# Changing a nanobody against a Sushi domain-containing protein

The target is a Sushi domain-containing protein from a boreoeutherian mammal, and the sequence may be only part of the full protein. The site consists mostly of loops, which mix hydrophobic, polar and charged side chains.

Target sequence: MFNKSNNILFLDPKEKCGPPPAIDNGDMTTFPTSEYAPGSSVEYQCQSLYVLEGNKVITCRYGQWSEPPKCLDVCIVSEETMKKHNIQLGWSSKKKRYFQTRETVQFQCNSGYRRQTSQQTFRATCWDGKLTYPVCK

The binder is a nanobody, whose three binding loops are CDR1, CDR2 and CDR3.

Starting nanobody: QVQLQESGGGLVQAGGSLRLSCKASGIKLSRLVVTWYRQAPGKERELVALIVGSKKTDTVDSVKGRFTISRDNVQNTVYLEMNNLKPEDTAVYYCNADRSSLGLDYWGQGTQVTVSS

Computed backbone of the complex, before any changes:
């Protein structure tokens, strides 16, 4: 409950927190309760292959939870995109079509095509579900 | 011990439908990437569809719009709904469950799908 001044939040060191915030693609490691005492901590984990960014543990202070972590997204390399760019997965990457954040994906040109983008683009890094694809023509 | 068991294969006429199941014991599929592969006689095993997390999916172009992958975490099962089946869909279908991109994965024994014209 806010104090009677609509523009001012009152910070009470004894104020409990409500349920911890939900995060996309992840959950708490424990079952949530309706209230938490000051100084309480909860821990998060991400779903399979989502990469946790930030602090997995958050703490209740002054009725507020500290910043929850983010679960960074998985990259899926589709057949459609590879055909559009005239590329295929390189030997080290060709076993699967899904990659975690920070994972390096090796590409090569399809037979009969030449690189149009720089050599560096053929080793792409997944970040939060996004890849920058090389191009061959 | 982790085990994957495929079921739901069989003989079906062209234009028909089947639902394949991949049921796991010893591990929760909700924590894994699950991929359906198929292998026709004399051909290499090919990816058909995959599911990451609760709802992120992909299917190959040849089956897009006809096959749907889904997950039931209560039953610890992944499904492949196959509609408008064609003779070229004839193959042994395998499920694969991958815990991480580091290559620790599990395979089922496969289920035969045969589509007659």
């Amino acid at each position: 409950m806010f104090n009677k001044s609509n523009n001012i939040l009152f910070l009470d060191p004894k104020e409990k927190c409500g349920p911890p915030p939900a995060i996309d693609n992840g959950d708490m490691t424990t079952f949530p309760t309706s209230e938490y005492a000051p100084g309480s901590s909860v821990e998060y984990q991400c779903q399979s292959l989502y990469v946790l960014e930030g602090n997995k543990v958050i703490t209740c202070r002054y009725g507020q939870w500290s910043e929850p972590p983010k679960c960074l997204d998985v990259c899926i390399v589709s057949e459609e995109t590879m055909k559009k760019h005239n590329i295929q997965l390189g030997w080290s990457s060709k076993k699967k079509r899904y990659f975690q954040t920070r994972e390096t994906v090796q590409f090569q040109c399809n037979s009969g095509y030449r690189r149009q983008t720089s050599q560096q683009t053929f080793r792409a890094t997944c970040w939060d579900g996004k890849l920058t694809y090389p191009v061959c023509k | 011990q982790v085990q994957l068991q495929e079921s739901g294969g069989g003989l079906v006429q062209a234009g028909g439908s089947l639902r394949l199941s991949c049921k796991a014991s010893g591990i929760k599929l909700s924590r894994l990437v699950v991929t359906w592969y198929r292998q026709a006689p004399g051909k290499e095993r090919e990816l058909v569809a995959l599911i990451v997390g609760s709802k992120k999916t992909d299917t190959v172009d040849s089956v897009k719009g006809r096959f749907t992958i889904s997950r039931d975490n209560v039953q610890n099962t992944v499904y492949l709904e196959m509609n408008n089946l064609k003779p070229e869909d004839t193959a042994v279908y395998y499920c694969n469950a991958d815990r991480s991109s580091l290559g620790l994965d599990y395979w089922g024994q496969g289920t035969q799908v045969t589509v007659s014209s």

Residues are numbered sequentially along each chain, without an antibody numbering scheme. All structures and binding outcomes here are predictions, with no affinity measurements behind them. Each mutant is made from the working design, the best so far, and compared with it. Every change is in the nanobody.

## The CDR3 loop

What happens when R99N puts a shorter, neutral side chain in CDR3?

Result: The mutant outperforms the start in silico and becomes the working design. Arg99 only grazes the target's Ser48 and Leu49, whereas Asn99 hydrogen-bonds to Ser48 and rests against Leu49. The binder's Ser100 gains hydrogen bonds to the target's Lys96 and Tyr98, although Ser101 loses one to the target's Gln100. A compact amide seems to suit this spot.

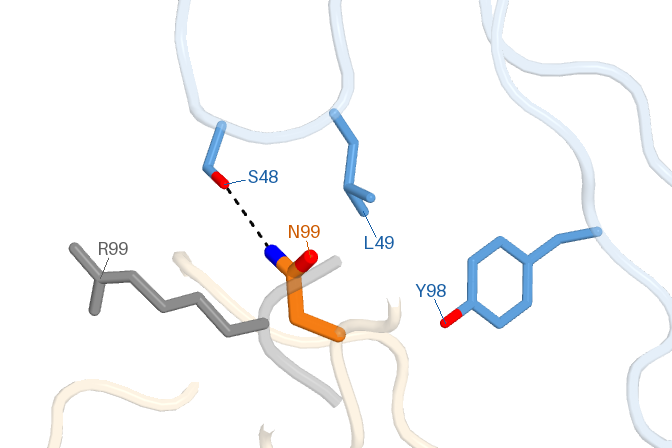
R99N beside the target's Ser48, Leu49 and Tyr98, with the old side chain gray, the new one orange and target residues blue. Here and below, any dashes link polar atoms that lie close in one sampled model; a bond that most other predictions lack is treated as absent in the text.

How does N99V, a hydrophobic change at the same position, fare?

Result: Predicted binding is weaker, so Asn99 stays. Valine's side chain cannot hydrogen-bond to the target's Ser48 and finds no lasting contact. The binder's Ser100 also loses its new hydrogen bonds, and added packing elsewhere apparently fails to compensate.

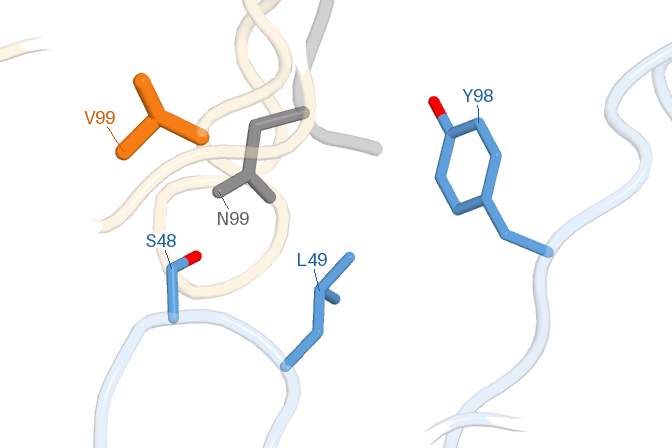
N99V with the target's Ser48, Leu49 and Tyr98.

What does D98L do by replacing a CDR3 acid with leucine?

Result: The mutant underperforms badly in silico and is dropped. The binder's Asp98 both touches and hydrogen-bonds to the target's Tyr98. Leucine has similar size but no polar tip, and the mutant cannot be placed reliably on the target, which suggests that the polar group matters.

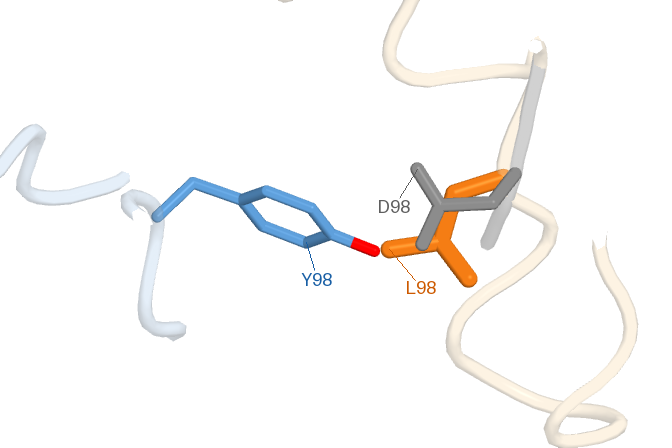
D98L laid onto the earlier design's pose, with the target's Tyr98.

What follows from S101G, which removes a CDR3 side chain?

Result: It weakens predicted binding and is not kept. Ser101 only brushes the target's Ser48, Leu49 and Gln100. Gly101 makes a backbone hydrogen bond to the target's Lys96, but the binder's Ser100 loses its bonds to Lys96 and Tyr98. Glycine's flexibility may unsettle its neighbours.

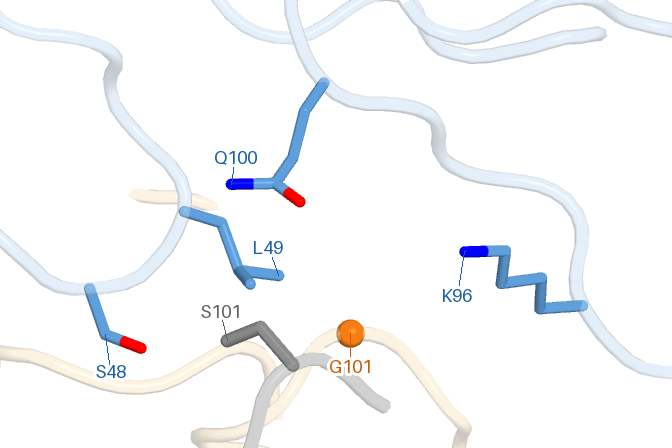
S101G with the target's Ser48, Leu49, Lys96 and Gln100.

What is the effect of L102M, one step further along?

Result: Predicted binding is essentially unchanged, and Leu102 remains. Both side chains make only glancing contact with the target's Ser48, so this position probably lies at the margin of the interface.

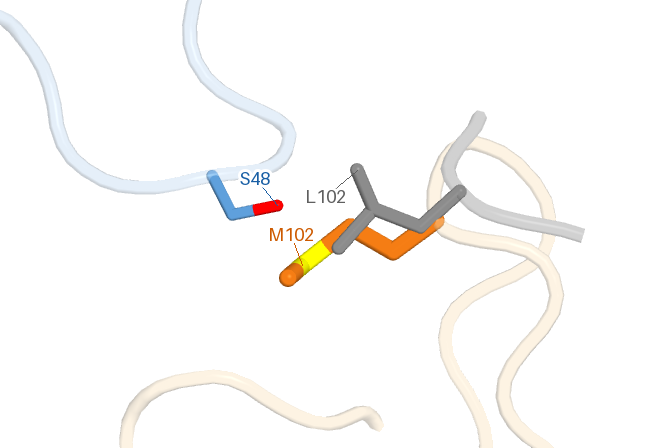
L102M with the target's Ser48.

How does the aromatic change S101Y compare?

Result: This mutant outperforms the working design in silico and replaces it. Where serine hardly reaches the target, Tyr101 lies against its Leu49, Lys96, Tyr98, Gln100 and Glu103, and hydrogen-bonds to Glu103 and the backbone of Gln100. A broad ring with a polar tip appears to match this mixed surface, outweighing contacts lost by the binder's Asn99 and Ser100.

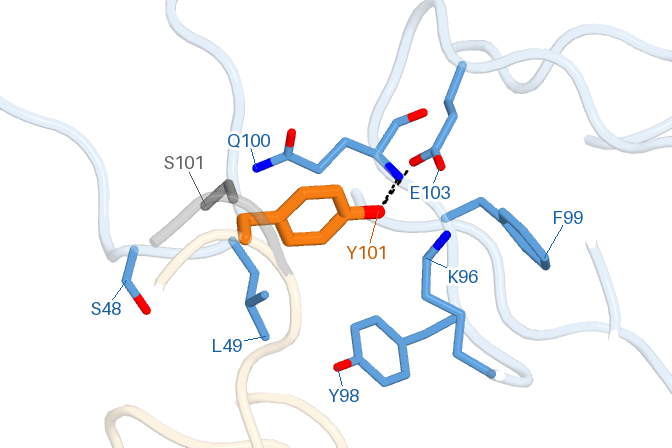
S101Y with the target's Leu49, Lys96, Tyr98, Gln100 and Glu103.

What about N99S, which keeps position 99 polar but shortens it?

Result: Predicted binding is much weaker, and Asn99 is retained. Ser99 loses the hydrogen bond to the target's Ser48 and only skims Leu49 and Tyr98. The binder's Arg31 also lets go of Ser48, and its Asp98 and Ser100 lose some hold on the target's Tyr98. Given the arginine and valine results, both length and polarity probably count here.

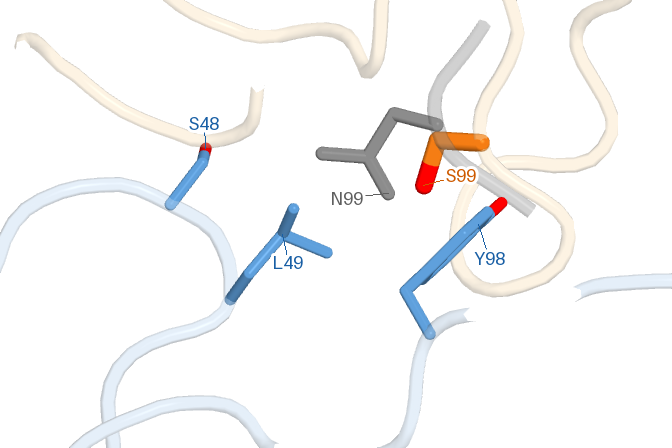
N99S with the target's Ser48, Leu49 and Tyr98.

What happens when D98Q exchanges the acid for a neutral amide?

Result: The two designs perform about equally in silico, so Asp98 stays. The binder's Gln98 keeps both the hydrogen bond and the packing with the target's Tyr98. The position seems to need a hydrogen-bonding group, with the negative charge optional.

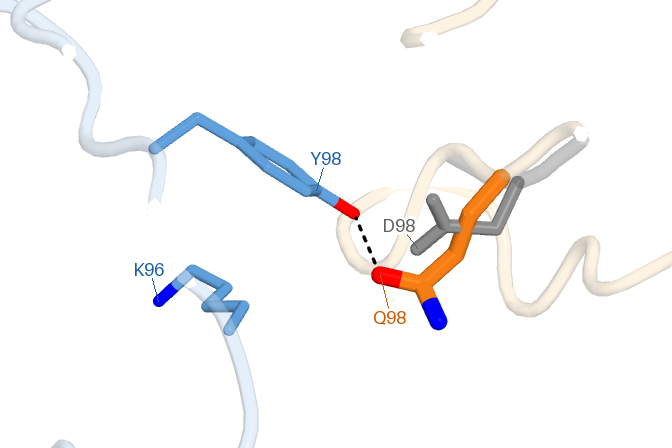
D98Q with the target's Lys96 and Tyr98.

## The CDR2 and CDR3 sides

What does G53N do by adding a side chain in CDR2?

Result: Predicted binding hardly moves, and the change is not adopted. Gly53 is only just in reach of the target's Tyr50, to which Asn53 forms a hydrogen bond. Meanwhile, the binder's Asp58 slips off the target's Ile76, so gain and loss may cancel.

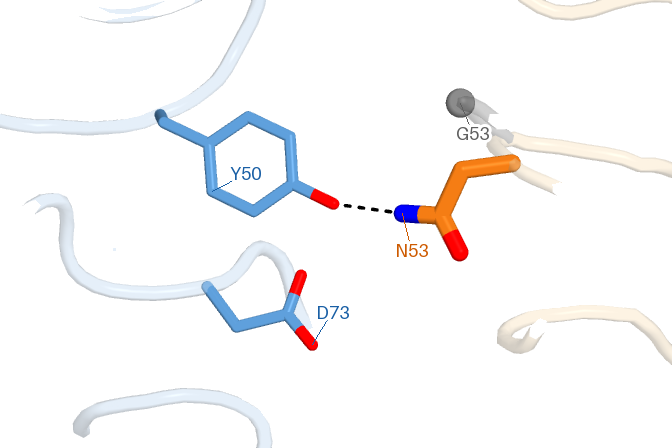
G53N with the target's Tyr50 and Asp73.

How does Y101F, which removes a hydroxyl from CDR3, turn out?

Result: The mutant underperforms in silico, leaving Tyr101 in place. Phe101 still lies against the target's Leu49, Tyr98 and Gln100, but makes neither of tyrosine's hydrogen bonds and no longer touches Lys96 or Glu103. The hydroxyl appears to supply part of tyrosine's advantage.

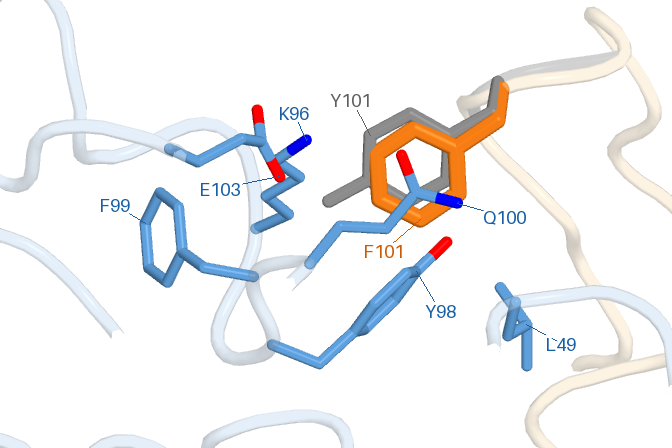
Y101F with the target's Leu49, Lys96, Tyr98, Gln100 and Glu103.

What comes of G53K/D58S/S100I/Y101F, spanning CDR2 and CDR3?

Result: Predicted binding is far weaker, and the set is discarded. No dependable pose emerges. The changes remove the hydroxyls of the binder's Ser100 and Tyr101, shorten Asp58 where it meets the target's Ile76, and add a lysine near the target's Tyr50. Y101F alone costs less, so the others probably contribute, but their shares cannot be separated.

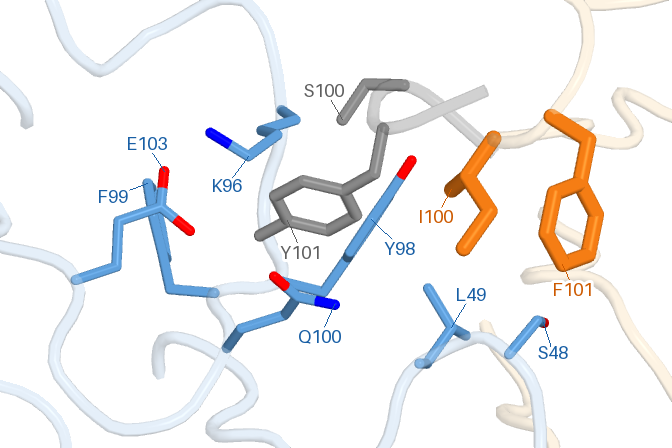
Y101F and S100I laid onto the earlier design's pose, with the target's Leu49, Lys96, Tyr98, Gln100 and Glu103.

How does D98I, a branched side chain in CDR3, perform?

Result: It underperforms by a wide margin in silico, and Asp98 is kept. Isoleucine cannot reproduce aspartate's hydrogen bond to the target's Tyr98, and the modelled complex is unreliable, as with leucine. Since glutamine is tolerated, lost polarity is a likelier cause than lost charge.

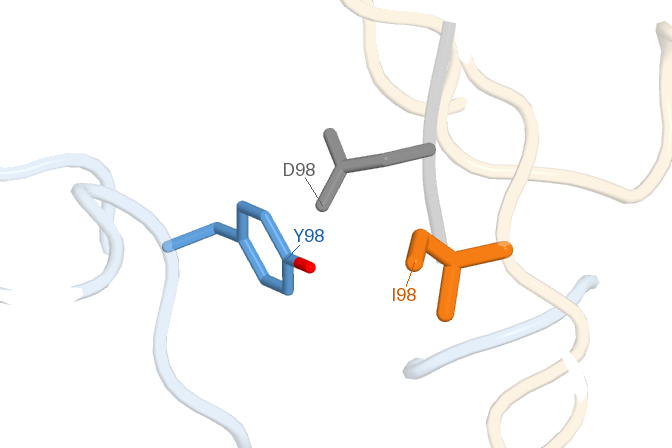
D98I with the target's Tyr98.

## CDR1 and its neighbouring loops

What happens when V33M lengthens a CDR1 side chain?

Result: The mutant has weaker predicted binding and is set aside. Val33 sits against the target's Tyr98, and Met33 reaches Arg97 as well. However, the binder's Asp98 loses its hydrogen bond to Tyr98, and packing on the target's Ile76 and Glu79 is lost. The longer chain may crowd the interface.

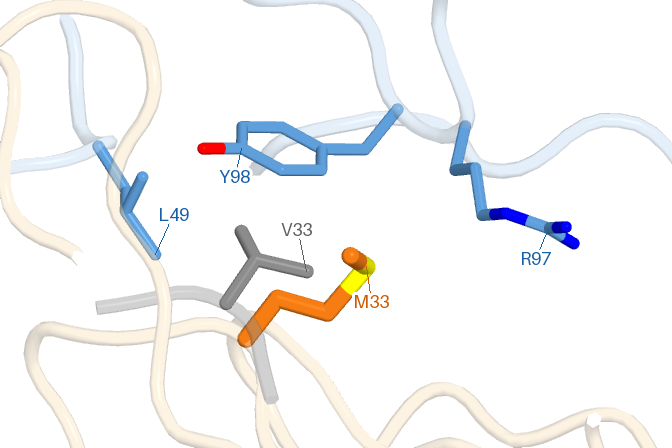
V33M with the target's Leu49, Arg97 and Tyr98.

What does Y101H, a smaller polar ring in CDR3, bring?

Result: Predicted binding is weaker, so tyrosine stays. His101 hydrogen-bonds to the target's Gln100 and Glu103 but packs only against Gln100, leaving Leu49, Lys96 and Tyr98. Contacts gained elsewhere do not make up the difference. Together with phenylalanine, this suggests that the position benefits from both broad packing and hydrogen bonds.

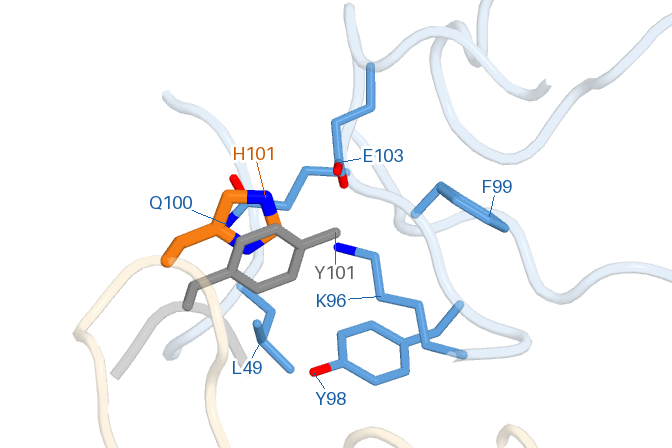
Y101H with the target's Leu49, Lys96, Tyr98, Gln100 and Glu103.

How does V33P/L50P/G53S/Y101V, touching all three loops, compare?

Result: The mutant underperforms severely in silico and is rejected. It has no trustworthy pose from which to read contacts. Prolines replace residues that meet the target's Tyr98 and Ile76 and could distort the nanobody's backbone. Valine lacks Tyr101's ring and hydroxyl, and serine adds a side chain near the target's Tyr50. No single change can be blamed.

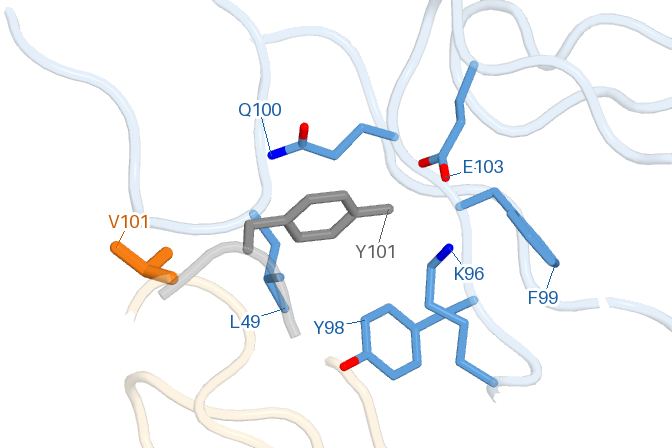
Y101V laid onto the earlier design's pose, with the target's Leu49, Lys96, Tyr98, Gln100 and Glu103.

What is the effect of D58Y, an aromatic in place of a CDR2 acid?

Result: Predicted binding is stronger, and this becomes the working design. Asp58 touches only the target's Ile76, while Tyr58 covers Ile76 and Ser78 and hydrogen-bonds to Glu80 and the backbone of Glu79. The binder's Thr35 and Tyr37 gain hydrogen bonds to the target's Arg97, though Lys64 loses a salt bridge to Glu80. A neutral ring that donates hydrogen bonds plausibly suits this hydrophobic patch and its acidic edge.

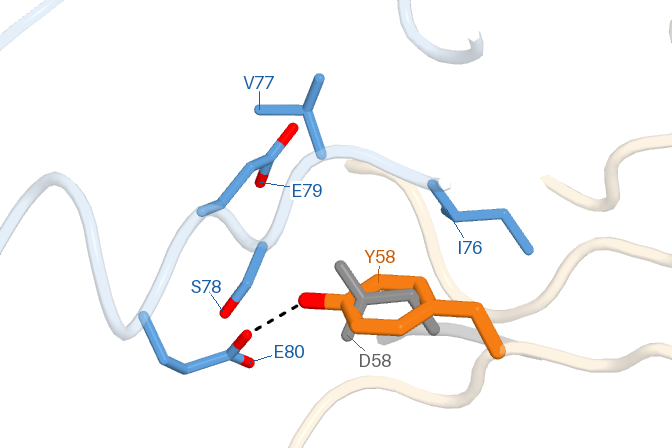
D58Y with the target's Ile76, Ser78, Glu79 and Glu80.

What results from S30E/R31Y/L32F/V52I, in CDR1 and CDR2?

Result: The mutant outperforms the working design in silico, and all four changes are carried forward. Tyr31 keeps arginine's backbone hydrogen bond to the target's Ser48 and adds packing there. Ile52 keeps valine's contacts with the target's Leu49 and Val74 and extends to Ile76. Position 30 still only grazes Ser48, and position 32 makes no lasting contact. Fuller packing may explain the gain, but no change is tested alone.

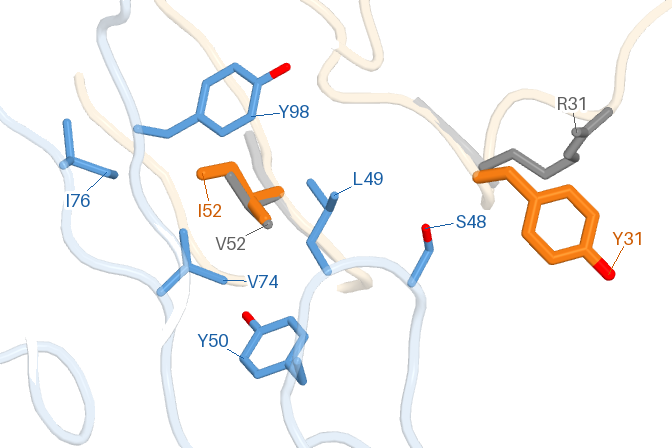
V52I and R31Y with the target's Ser48, Leu49, Val74 and Ile76.

## The whole interface

The best design overall carries S30E/R31Y/L32F/V52I/D58Y/R99N/S101Y. Its predicted binding is much stronger than that of the start, and its interface is modelled with confidence.

Final nanobody: QVQLQESGGGLVQAGGSLRLSCKASGIKLEYFVVTWYRQAPGKERELVALIIGSKKTYTVDSVKGRFTISRDNVQNTVYLEMNNLKPEDTAVYYCNADNSYLGLDYWGQGTQVTVSS

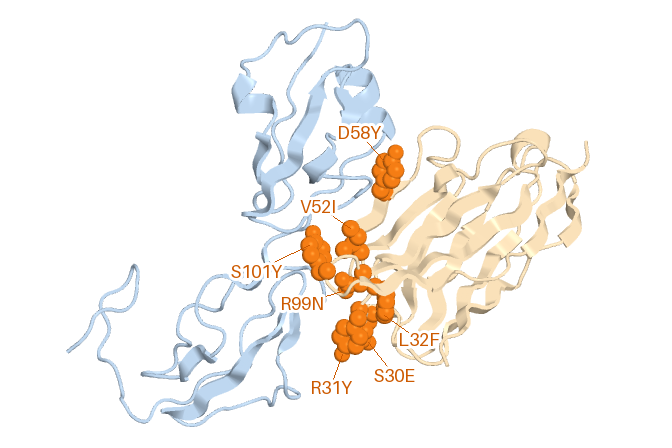
The final complex, with the target pale blue, the binder pale orange and side chains that differ from the start as orange spheres.

Around the target's Tyr98, the predictions favor a compact valine at binder position 33 and a hydrogen-bonding aspartate or glutamine at 98, alongside Ser100. At 101 they favor tyrosine, whose ring covers the target's Leu49 and Tyr98 while it hydrogen-bonds to Gln100 and Glu103. Asparagine is the best residue tried at 99, although its bond to the target's Ser48 is not a steady feature of the final model.

Along the target's Val74 and Ile76, the predictions favor hydrophobic cover, supplied by the binder's Leu50, Ile52 and Tyr58, with Tyr58 also bonding to the target's Glu80. In the final model, the binder's Lys56 pairs with the target's Asp73, and Thr35 and Tyr37 bond to its Arg97, though these positions are untested.

The predictions argue against leucine or isoleucine at binder position 98, valine or serine at 99, methionine at 33, and any residue at 101 that gives up tyrosine's breadth or its polar tip. New contacts tend to help when the hydrogen bonds to the target's Tyr98 survive.